# Fitting a nanobody to a basic surface on a WGR domain

Arginine and lysine make an awkward surface to bind. Their charged tips are comfortable in water, so a partner that covers them has to replace that solvation, while also accommodating their greasy stems and any hydrophobic neighbours. That was the problem posed by this site on a WGR domain-containing protein from Epsilonproteobacteria, where a basic sheet lies beside a helix carrying both charged and nonpolar side chains.

Target sequence: MQFHQRMQRATKENNIRYYEIEISKNLFGDYFIERTYGSIKYKSFTGKRVNYFSSKDEALLFFEKIVKLKEKRGYKIHLD

Starting nanobody (VHH): QVQLVESGGGLVQAGGSLRLSCAASGSISSLDVMGWYRQAPGKQRDFLAVIYIDDLKNYADSVKGRFTISRDNAKNTAYLQMNSLKVEDTAVYYCAAEDLGDDDDEYWGQGTQVTVSS

Modelled complex:
């Protein structure tokens, strides 16, 4: 099973920042989280980060905590 | 613009204890996540423990019950209490921190050597 969340924050000057976080599983059964973020003004992301976990529960805890912390910073859940 | 400095490493006999400190300095706005990692020669860097700004903690199974992470937000410092040390714990220990602003800014310390002798 795969978890994926896209979030956005409106900034000054009519810019929108996006933040995307996803849990994936590789062919060896390891769980990893990819975080991708940037501004819709540009064609590509500003940055990307990958974290690896030995269990699903560890990955899910990290995923949920990051989402909550980004919400505290003004990011909102975004669906197309 | 944020520097992390680890201290407290050194040589210790098996069964002993050490307390590592990671002090952050510089232009600090928020350290939403602080964590400890280690790397032994010829191995990948291993996660050990993480502590969030609200004091929520999580540990790798390999150190659960022996290591305790804590933080002092007033001092921008994280700690790792390491008990019941084993020769297998010998590694360079790294502190890391993240500021979860618009970009997830990540900072790493230079590392501190921990050597456990039998």
């Amino acid at each position: 099973m795969q978890f994926h969340q896209r979030m956005q924050r409106a900034t000054k000057e009519n810019n929108i920042r996006y933040y995307e976080i996803e849990i994936s599983k590789n062919l060896f059964g390891d769980y990893f989280i990819e975080r991708t973020y940037g501004s819709i003004k540009y064609k590509s992301f500003t940055g990307k980060r990958v974290n690896y976990f030995s269990s699903k529960d560890e990955a899910l805890l990290f995923f949920e905590k990051i989402v909550k912390l980004k919400e505290k910073r003004g990011y909102k859940i975004h669906l197309d | 613009q944020v520097q992390l400095v680890e201290s407290g490493g050194g040589l210790v006999q098996a069964g002993g204890s050490l307390r590592l400190s990671c002090a952050a300095s510089g232009s600090i706005s928020s350290l939403d996540v602080m964590g400890w990692y280690r790397q032994a020669p010829g191995k990948q860097r291993d996660f050990l423990a993480v502590i969030y700004i609200d004091d929520l903690k999580n540990y790798a199974d390999s150190v659960k019950g022996r290591f305790t992470i804590s933080r002092d937000n007033a001092k921008n410092t994280a700690y790792l209490q390491m008990n019941s040390l084993k020769v297998e714990d010998t590694a360079v220990y790294y502190c890391a921190a993240e500021d979860l602003g618009d970009d997830d800014d990540e900072y790493w310390g230079q590392g501190t050597q921990v050597t456990v002798s039998s």

All structures and outcomes here were computed, so real binding may differ. Numbering runs sequentially along each chain and follows no antibody scheme. Every swap was made in the binder, on the best design up to that point, which I call the template.

## The arginines facing CDR3 and CDR1

The p.Asp103Thr variant was predicted to engage the target less strongly than the template, here the starting design. In CDR3, Asp103 had formed a salt bridge with target Arg17 and rested against target Tyr37. With threonine, no reliable pose emerged, plausibly because a neutral hydroxyl is a poor substitute for a carboxylate beside arginine.

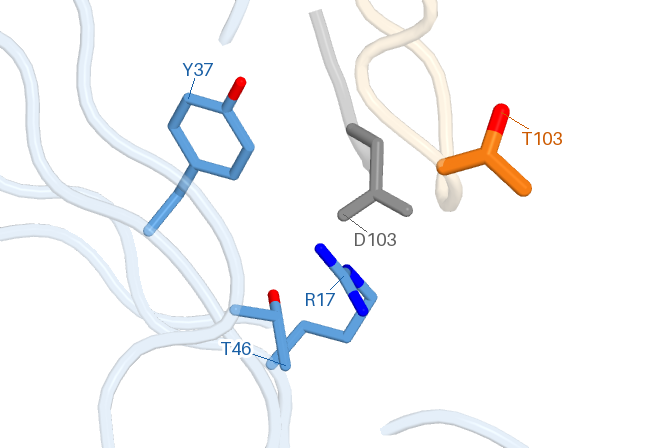
The p.Asp103Thr swap near target Arg17 and Tyr37, with the old side chain gray, the new one orange and target residues blue. Here and below, any dashes link polar atoms that lie close in one sampled model; the text goes by what most predictions agree on, which may be fewer bonds.

For p.Asp32His, expected binding was weaker than the template's. Asp32 in CDR1 had paired with Arg73 on the target helix. Histidine is bulkier and offers no negative charge, which may explain why the complex could not be modelled with confidence.

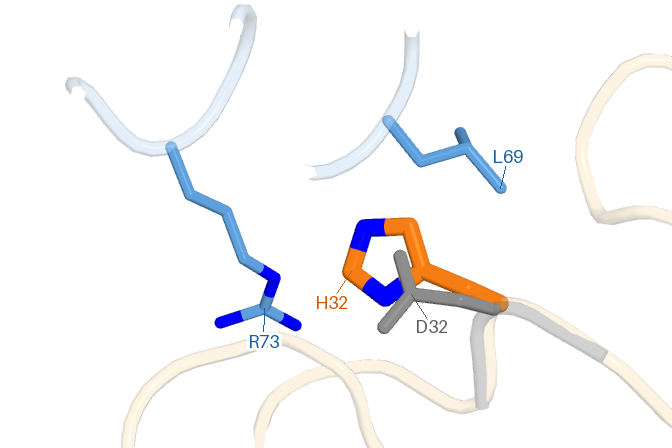
The p.Asp32His swap beside target Leu69 and Arg73, overlaid on the earlier pose.

## The helical face and the loops around it

The predicted effect of p.Asn58Gln on binding was positive. Asn58 in CDR2 had simply leaned on target Leu61. Glutamine kept that contact, packed against target Glu58 and hydrogen-bonded to its backbone. The extra methylene apparently brought the amide within reach, and this variant became the template.

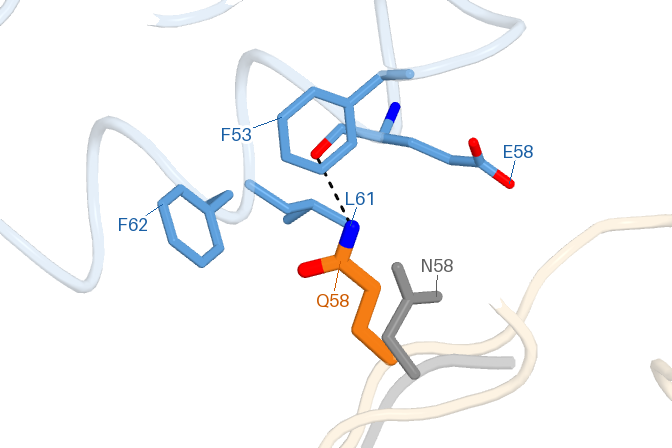
The p.Asn58Gln swap with target Phe53, Glu58, Leu61 and Phe62.

Relative to that template, p.Tyr52Met/p.Gly101Asp/p.Asp103Tyr weakened the predicted interaction. Binder Tyr52 had lain against target Lys65, the Gly101 backbone had hydrogen-bonded to target Lys70, and Asp103 had paired with target Arg17. No dependable pose remained. Removing the charge at 103 was a reasonable suspect, but the three swaps could not be separated.

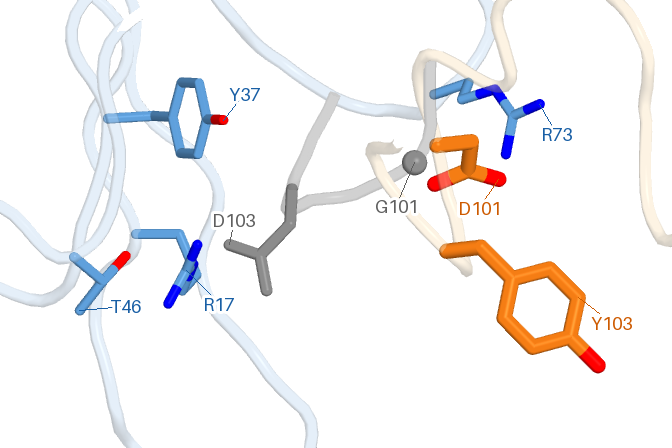
The p.Gly101Asp and p.Asp103Tyr swaps near target Arg17, Tyr37 and Arg73, overlaid on the earlier pose.

The p.Val33Pro/p.Tyr59Asp/p.Asp103Arg variant was modelled as engaging the target far less strongly than the template, with its placement uncertain. Binder Val33 had only grazed target Ile66 and Leu69, and Tyr59 had only grazed target Glu58. Arginine at 103 would face target Arg17 with a like charge, although proline could also have distorted CDR1.

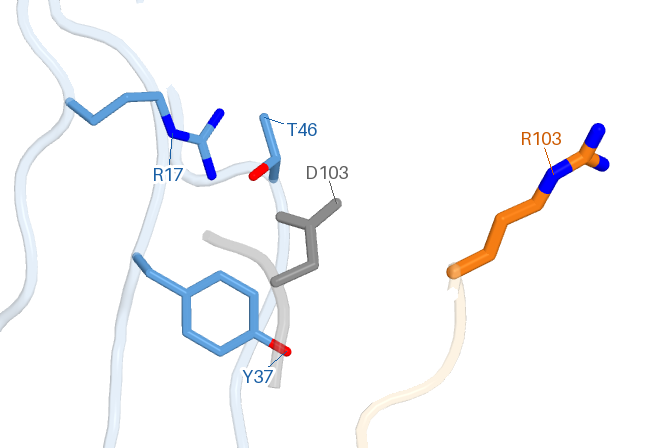
The p.Asp103Arg swap near target Arg17, Tyr37 and Thr46, overlaid on the earlier pose.

For p.Asp32Leu/p.Tyr52Asn/p.Leu56Lys, expected binding was far weaker than the template's, and no convincing complex emerged. The swaps removed the acid facing target Arg73 and replaced two side chains that had packed on target Lys65, one of them with another positive charge. Any of these could have contributed.

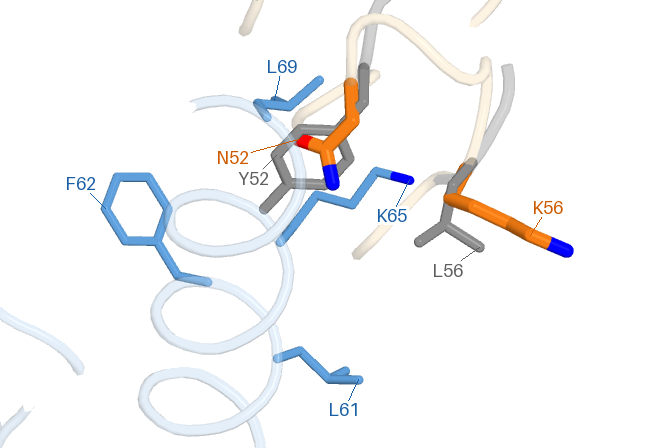
The p.Tyr52Asn and p.Leu56Lys swaps near target Leu61, Lys65 and Leu69, overlaid on the earlier pose.

The computed effect of p.Gly101Ala on binding was negative. Alanine touched target Arg73, but the backbone hydrogen bonds from position 101 to target Lys70 and from Asp102 to target Arg17 disappeared. New contacts elsewhere, including a salt bridge from binder Lys64 to target Glu58, did not compensate. Glycine probably allowed a loop shape that even a methyl group disturbed.

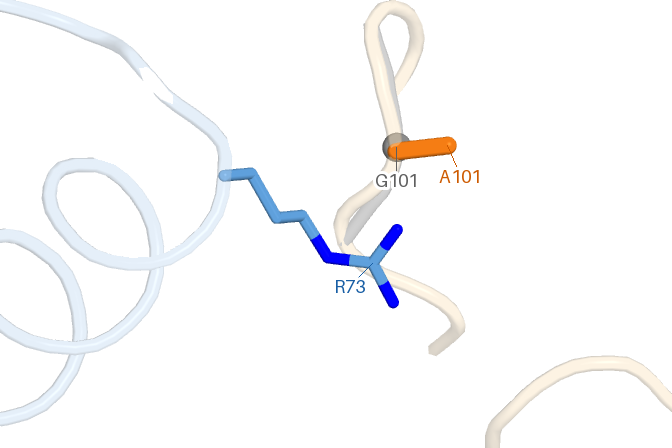
The p.Gly101Ala swap beside target Arg73.

Compared with the template, p.Tyr52Phe/p.Leu56Tyr/p.Glu106Leu made the predicted interaction much stronger. Where binder Tyr52 had packed on Lys65 alone, phenylalanine reached target Phe62, Lys65, Ile66 and Leu69. Tyr56 covered target Leu61 as well as Lys65, and Leu106 in CDR3 settled against target Arg49, which the glutamate had hardly reached in this template.

Binder Lys64 also paired with target Glu58, and binder Asp61 no longer sat close to that like charge, though Gln58 and Leu100 each gave up some packing. Better nonpolar coverage was a likely explanation, but no single swap could claim the gain. All three were carried forward.

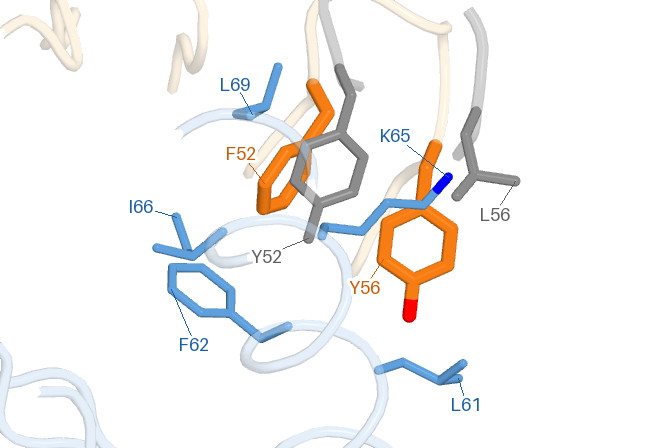
The p.Tyr52Phe and p.Leu56Tyr swaps with target Leu61, Phe62, Lys65, Ile66 and Leu69.

## CDR3 between helix and sheet

The p.Leu100Asp variant was predicted to engage the target far less strongly than the new template and could not be placed reliably. Leu100 had packed on target Leu69 while its backbone bonded to target Lys70. Despite the surrounding positive charge, this spot seemed to need a hydrophobic side chain, since a carboxylate pressed against leucine loses water without gaining a partner.

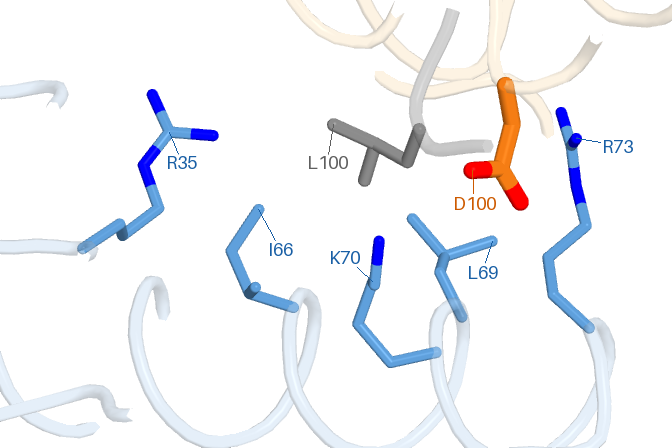
The p.Leu100Asp swap among target Arg35, Ile66, Leu69, Lys70 and Arg73, overlaid on the earlier pose.

For p.Gly101Leu, expected binding fell below the template's. Like alanine, leucine packed on target Arg73 while position 101 lost its backbone bond to target Lys70, and Asp102 lost its own to target Arg17. New hydrogen bonds from binder Asp102 to Lys70 and Ser30 to Arg73 were evidently not enough.

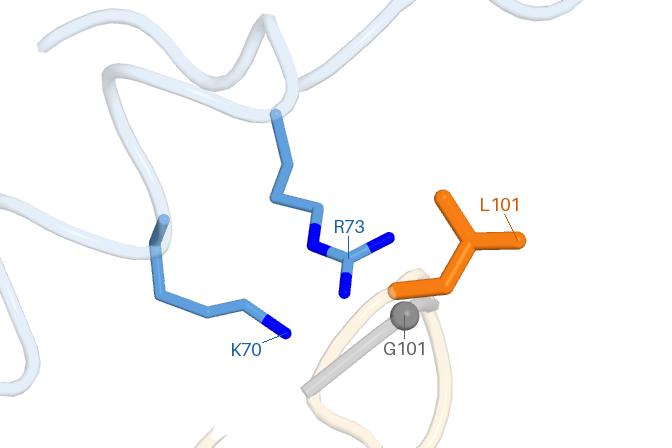
The p.Gly101Leu swap with target Lys70 and Arg73.

The modelled effect of p.Glu98Ile on binding was strongly negative. Glu98 had formed a salt bridge with target Arg35, which isoleucine merely brushed. Binder Leu100 gained contacts with target Ile66 and Arg73, so the likeliest cost was leaving Arg35 without this counter-charge.

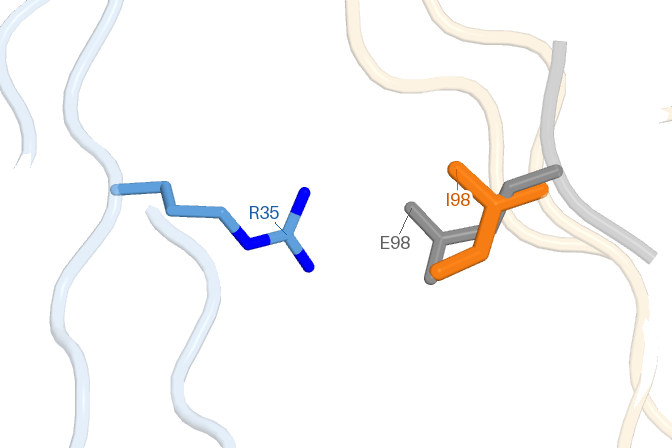
The p.Glu98Ile swap beside target Arg35.

Relative to the template, p.Tyr56Leu/p.Tyr59Gln/p.Leu106His made the predicted interaction much weaker. Leu56 still packed on target Leu61 and Lys65, position 59 stayed peripheral, and His106 even added a hydrogen bond to target Arg49, so the local contacts explained little. Elsewhere, binder Phe52 lost target Ile66, the Lys64 salt bridge broke, and Asp61 again approached target Glu58. This suggested a shift in docking that could not be pinned on one swap.

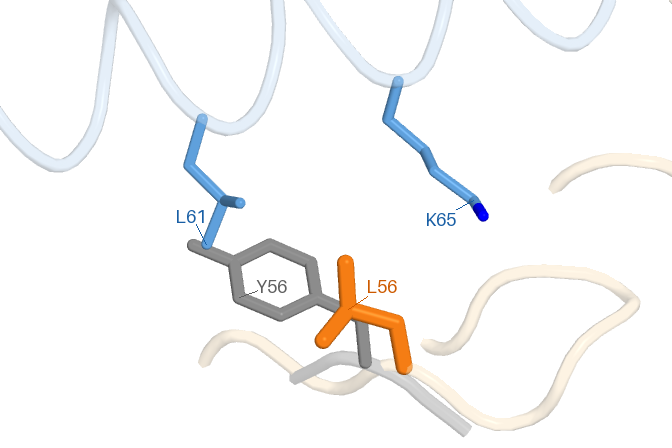
The p.Tyr56Leu swap with target Leu61 and Lys65.

## Around target Arg73

The p.Ser30Thr variant was predicted to engage the target about as strongly as the template, which was retained. Both side chains made only glancing contact with target Arg73, so the added methyl at this edge of CDR1 presumably had little to gain or disrupt.

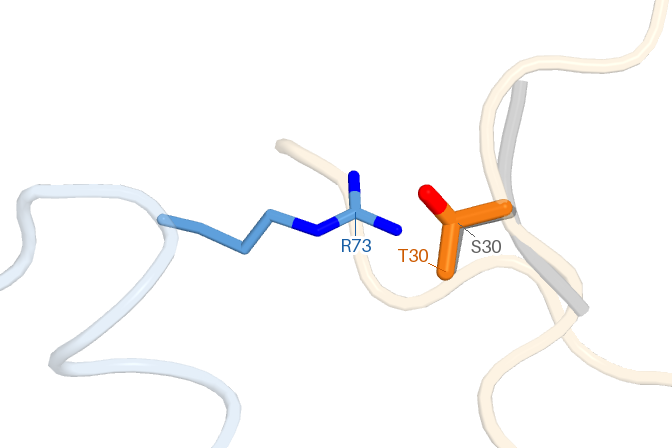
The p.Ser30Thr swap near target Arg73.

For p.Asp32Ile, expected binding was far weaker than the template's, with no trustworthy pose. Asp32 had packed on target Leu69 as well as pairing with target Arg73. Isoleucine might suit the leucine, but it cannot make the salt bridge. Together with the histidine result, this pointed to charge as the main requirement here.

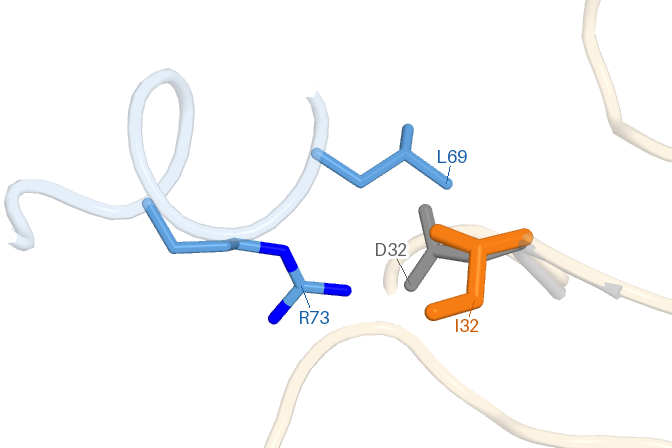
The p.Asp32Ile swap beside target Leu69 and Arg73, overlaid on the earlier pose.

The predicted effect of p.Gly101Lys on binding was negative. Lysine packed on target Arg73 and reproduced the hydrogen-bond gains and losses seen with leucine. Because small, greasy and charged replacements all lost the same backbone bonds, the trouble was probably having any side chain at 101.

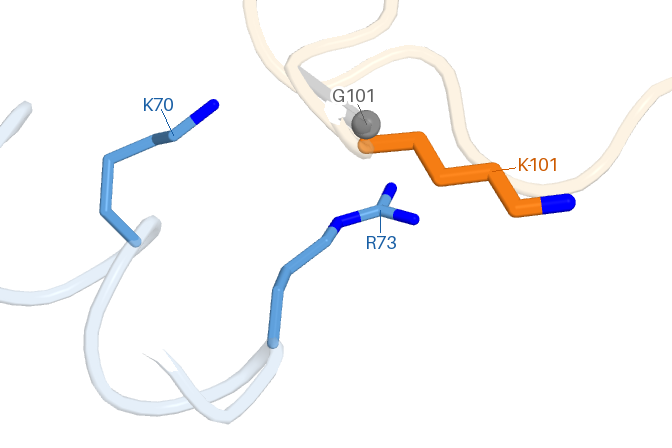
The p.Gly101Lys swap with target Lys70 and Arg73.

## CDR2 and the descending side of CDR3

Against the template, p.Gln58Tyr weakened the computed interaction. Tyrosine packed on target Phe53 and Glu58 and hydrogen-bonded to the latter, but lacked glutamine's bond to the Glu58 backbone. Asparagine had lacked it too, suggesting that this bond mattered more than added bulk.

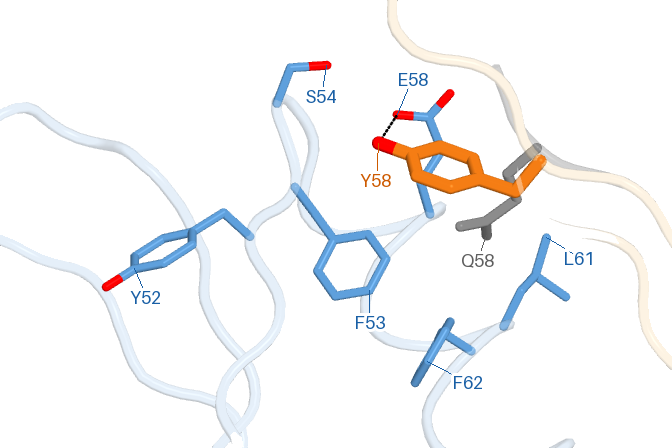
The p.Gln58Tyr swap with target Phe53, Glu58, Leu61 and Phe62.

The p.Asp104Leu variant was predicted to engage the target less strongly than the template. Asp104 had bridged target Arg35 and Lys70, hydrogen-bonded to target Tyr19 and, through its backbone, to target Arg49, and packed on Tyr19 and Tyr37. Leucine only packed on target Tyr37 and Thr46. Binder Glu98 picked up a salt bridge to Arg49, which apparently could not replace that polar network.

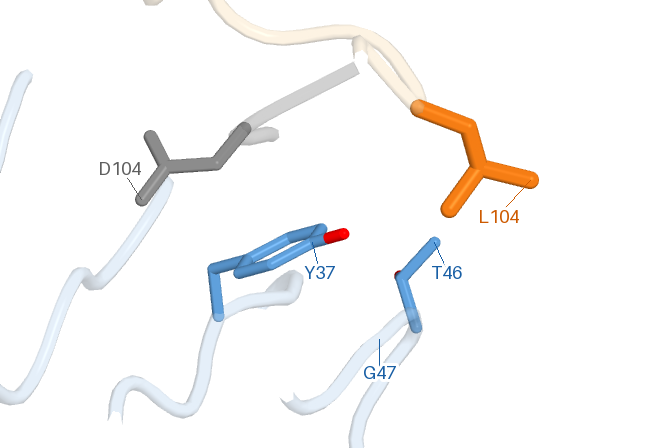
The p.Asp104Leu swap near target Tyr37 and Thr46, with the old binder overlaid on the new pose.

For p.Asp105Pro, expected binding was stronger than the template's, and the swap was kept. Asp105 had scarcely touched target Arg49, and proline made no consistent contact at all. Instead, binder Glu98 gained a salt bridge to Arg49, Leu100 packed on target Ile66, and the Ser30 backbone bonded to target Arg73. Proline restricts the backbone and may have helped by organizing CDR3. Asp104 lost its packing on target Tyr37 and Asp102 its backbone bond to target Arg17, so losing that bond was probably not what had hurt the glycine replacements.

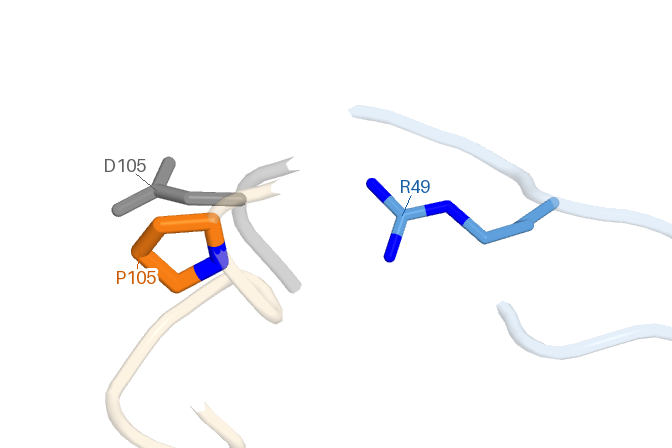
The p.Asp105Pro swap near target Arg49.

The modelled effect of p.Phe52Asn on binding was strongly negative, leaving the docking unresolved. Phe52 had covered target Phe62, Lys65, Ile66 and Leu69, a largely nonpolar patch that a small amide would fill poorly. This also suggested that asparagine had contributed to the earlier loss when it came with other swaps.

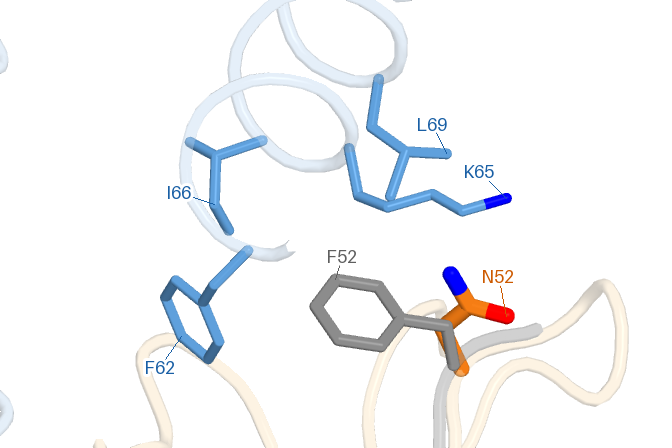
The p.Phe52Asn swap with target Phe62, Lys65, Ile66 and Leu69, overlaid on the earlier pose.

## The interface as a whole

The best design carried p.Tyr52Phe/p.Leu56Tyr/p.Asn58Gln/p.Asp105Pro/p.Glu106Leu. It had a confidently modelled interface and was predicted to bind far better than the starting nanobody.

Final sequence: QVQLVESGGGLVQAGGSLRLSCAASGSISSLDVMGWYRQAPGKQRDFLAVIFIDDYKQYADSVKGRFTISRDNAKNTAYLQMNSLKVEDTAVYYCAAEDLGDDDPLYWGQGTQVTVSS

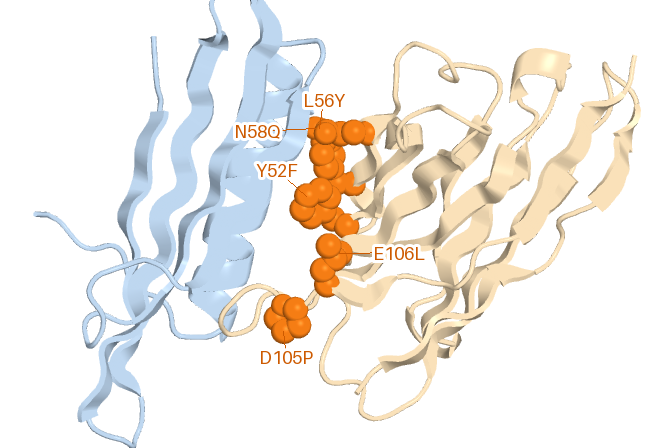
The whole final complex, with the target pale blue, the binder pale orange and side chains that differ from the start as orange spheres.

The predictions favored acids precisely placed against the target's basic residues: binder Asp32 at Arg73, Glu98 at Arg35 and Arg49, Asp103 at Arg17, and Asp104 between Arg35 and Lys70. Binder Asp54, Asp99 and Asp102 also formed salt bridges, to target Lys65, Arg73 and Arg9 respectively, but were never varied.

On the helix, they favored hydrophobic cover, with binder Phe52 and Leu100 over target Ile66 and Leu69, and glutamine at 58 to reach the target backbone. Tyr56 and Leu106 belonged to the preferred combination, though neither was tested alone. For CDR3 shape, they favored glycine at 101 and proline at 105, while position 30 accepted serine or threonine.

The changes to avoid, by these predictions, were removing a well-paired acid, adding a side chain at 101, and putting a small polar or charged residue at 52 or 100, however basic the surrounding surface looked.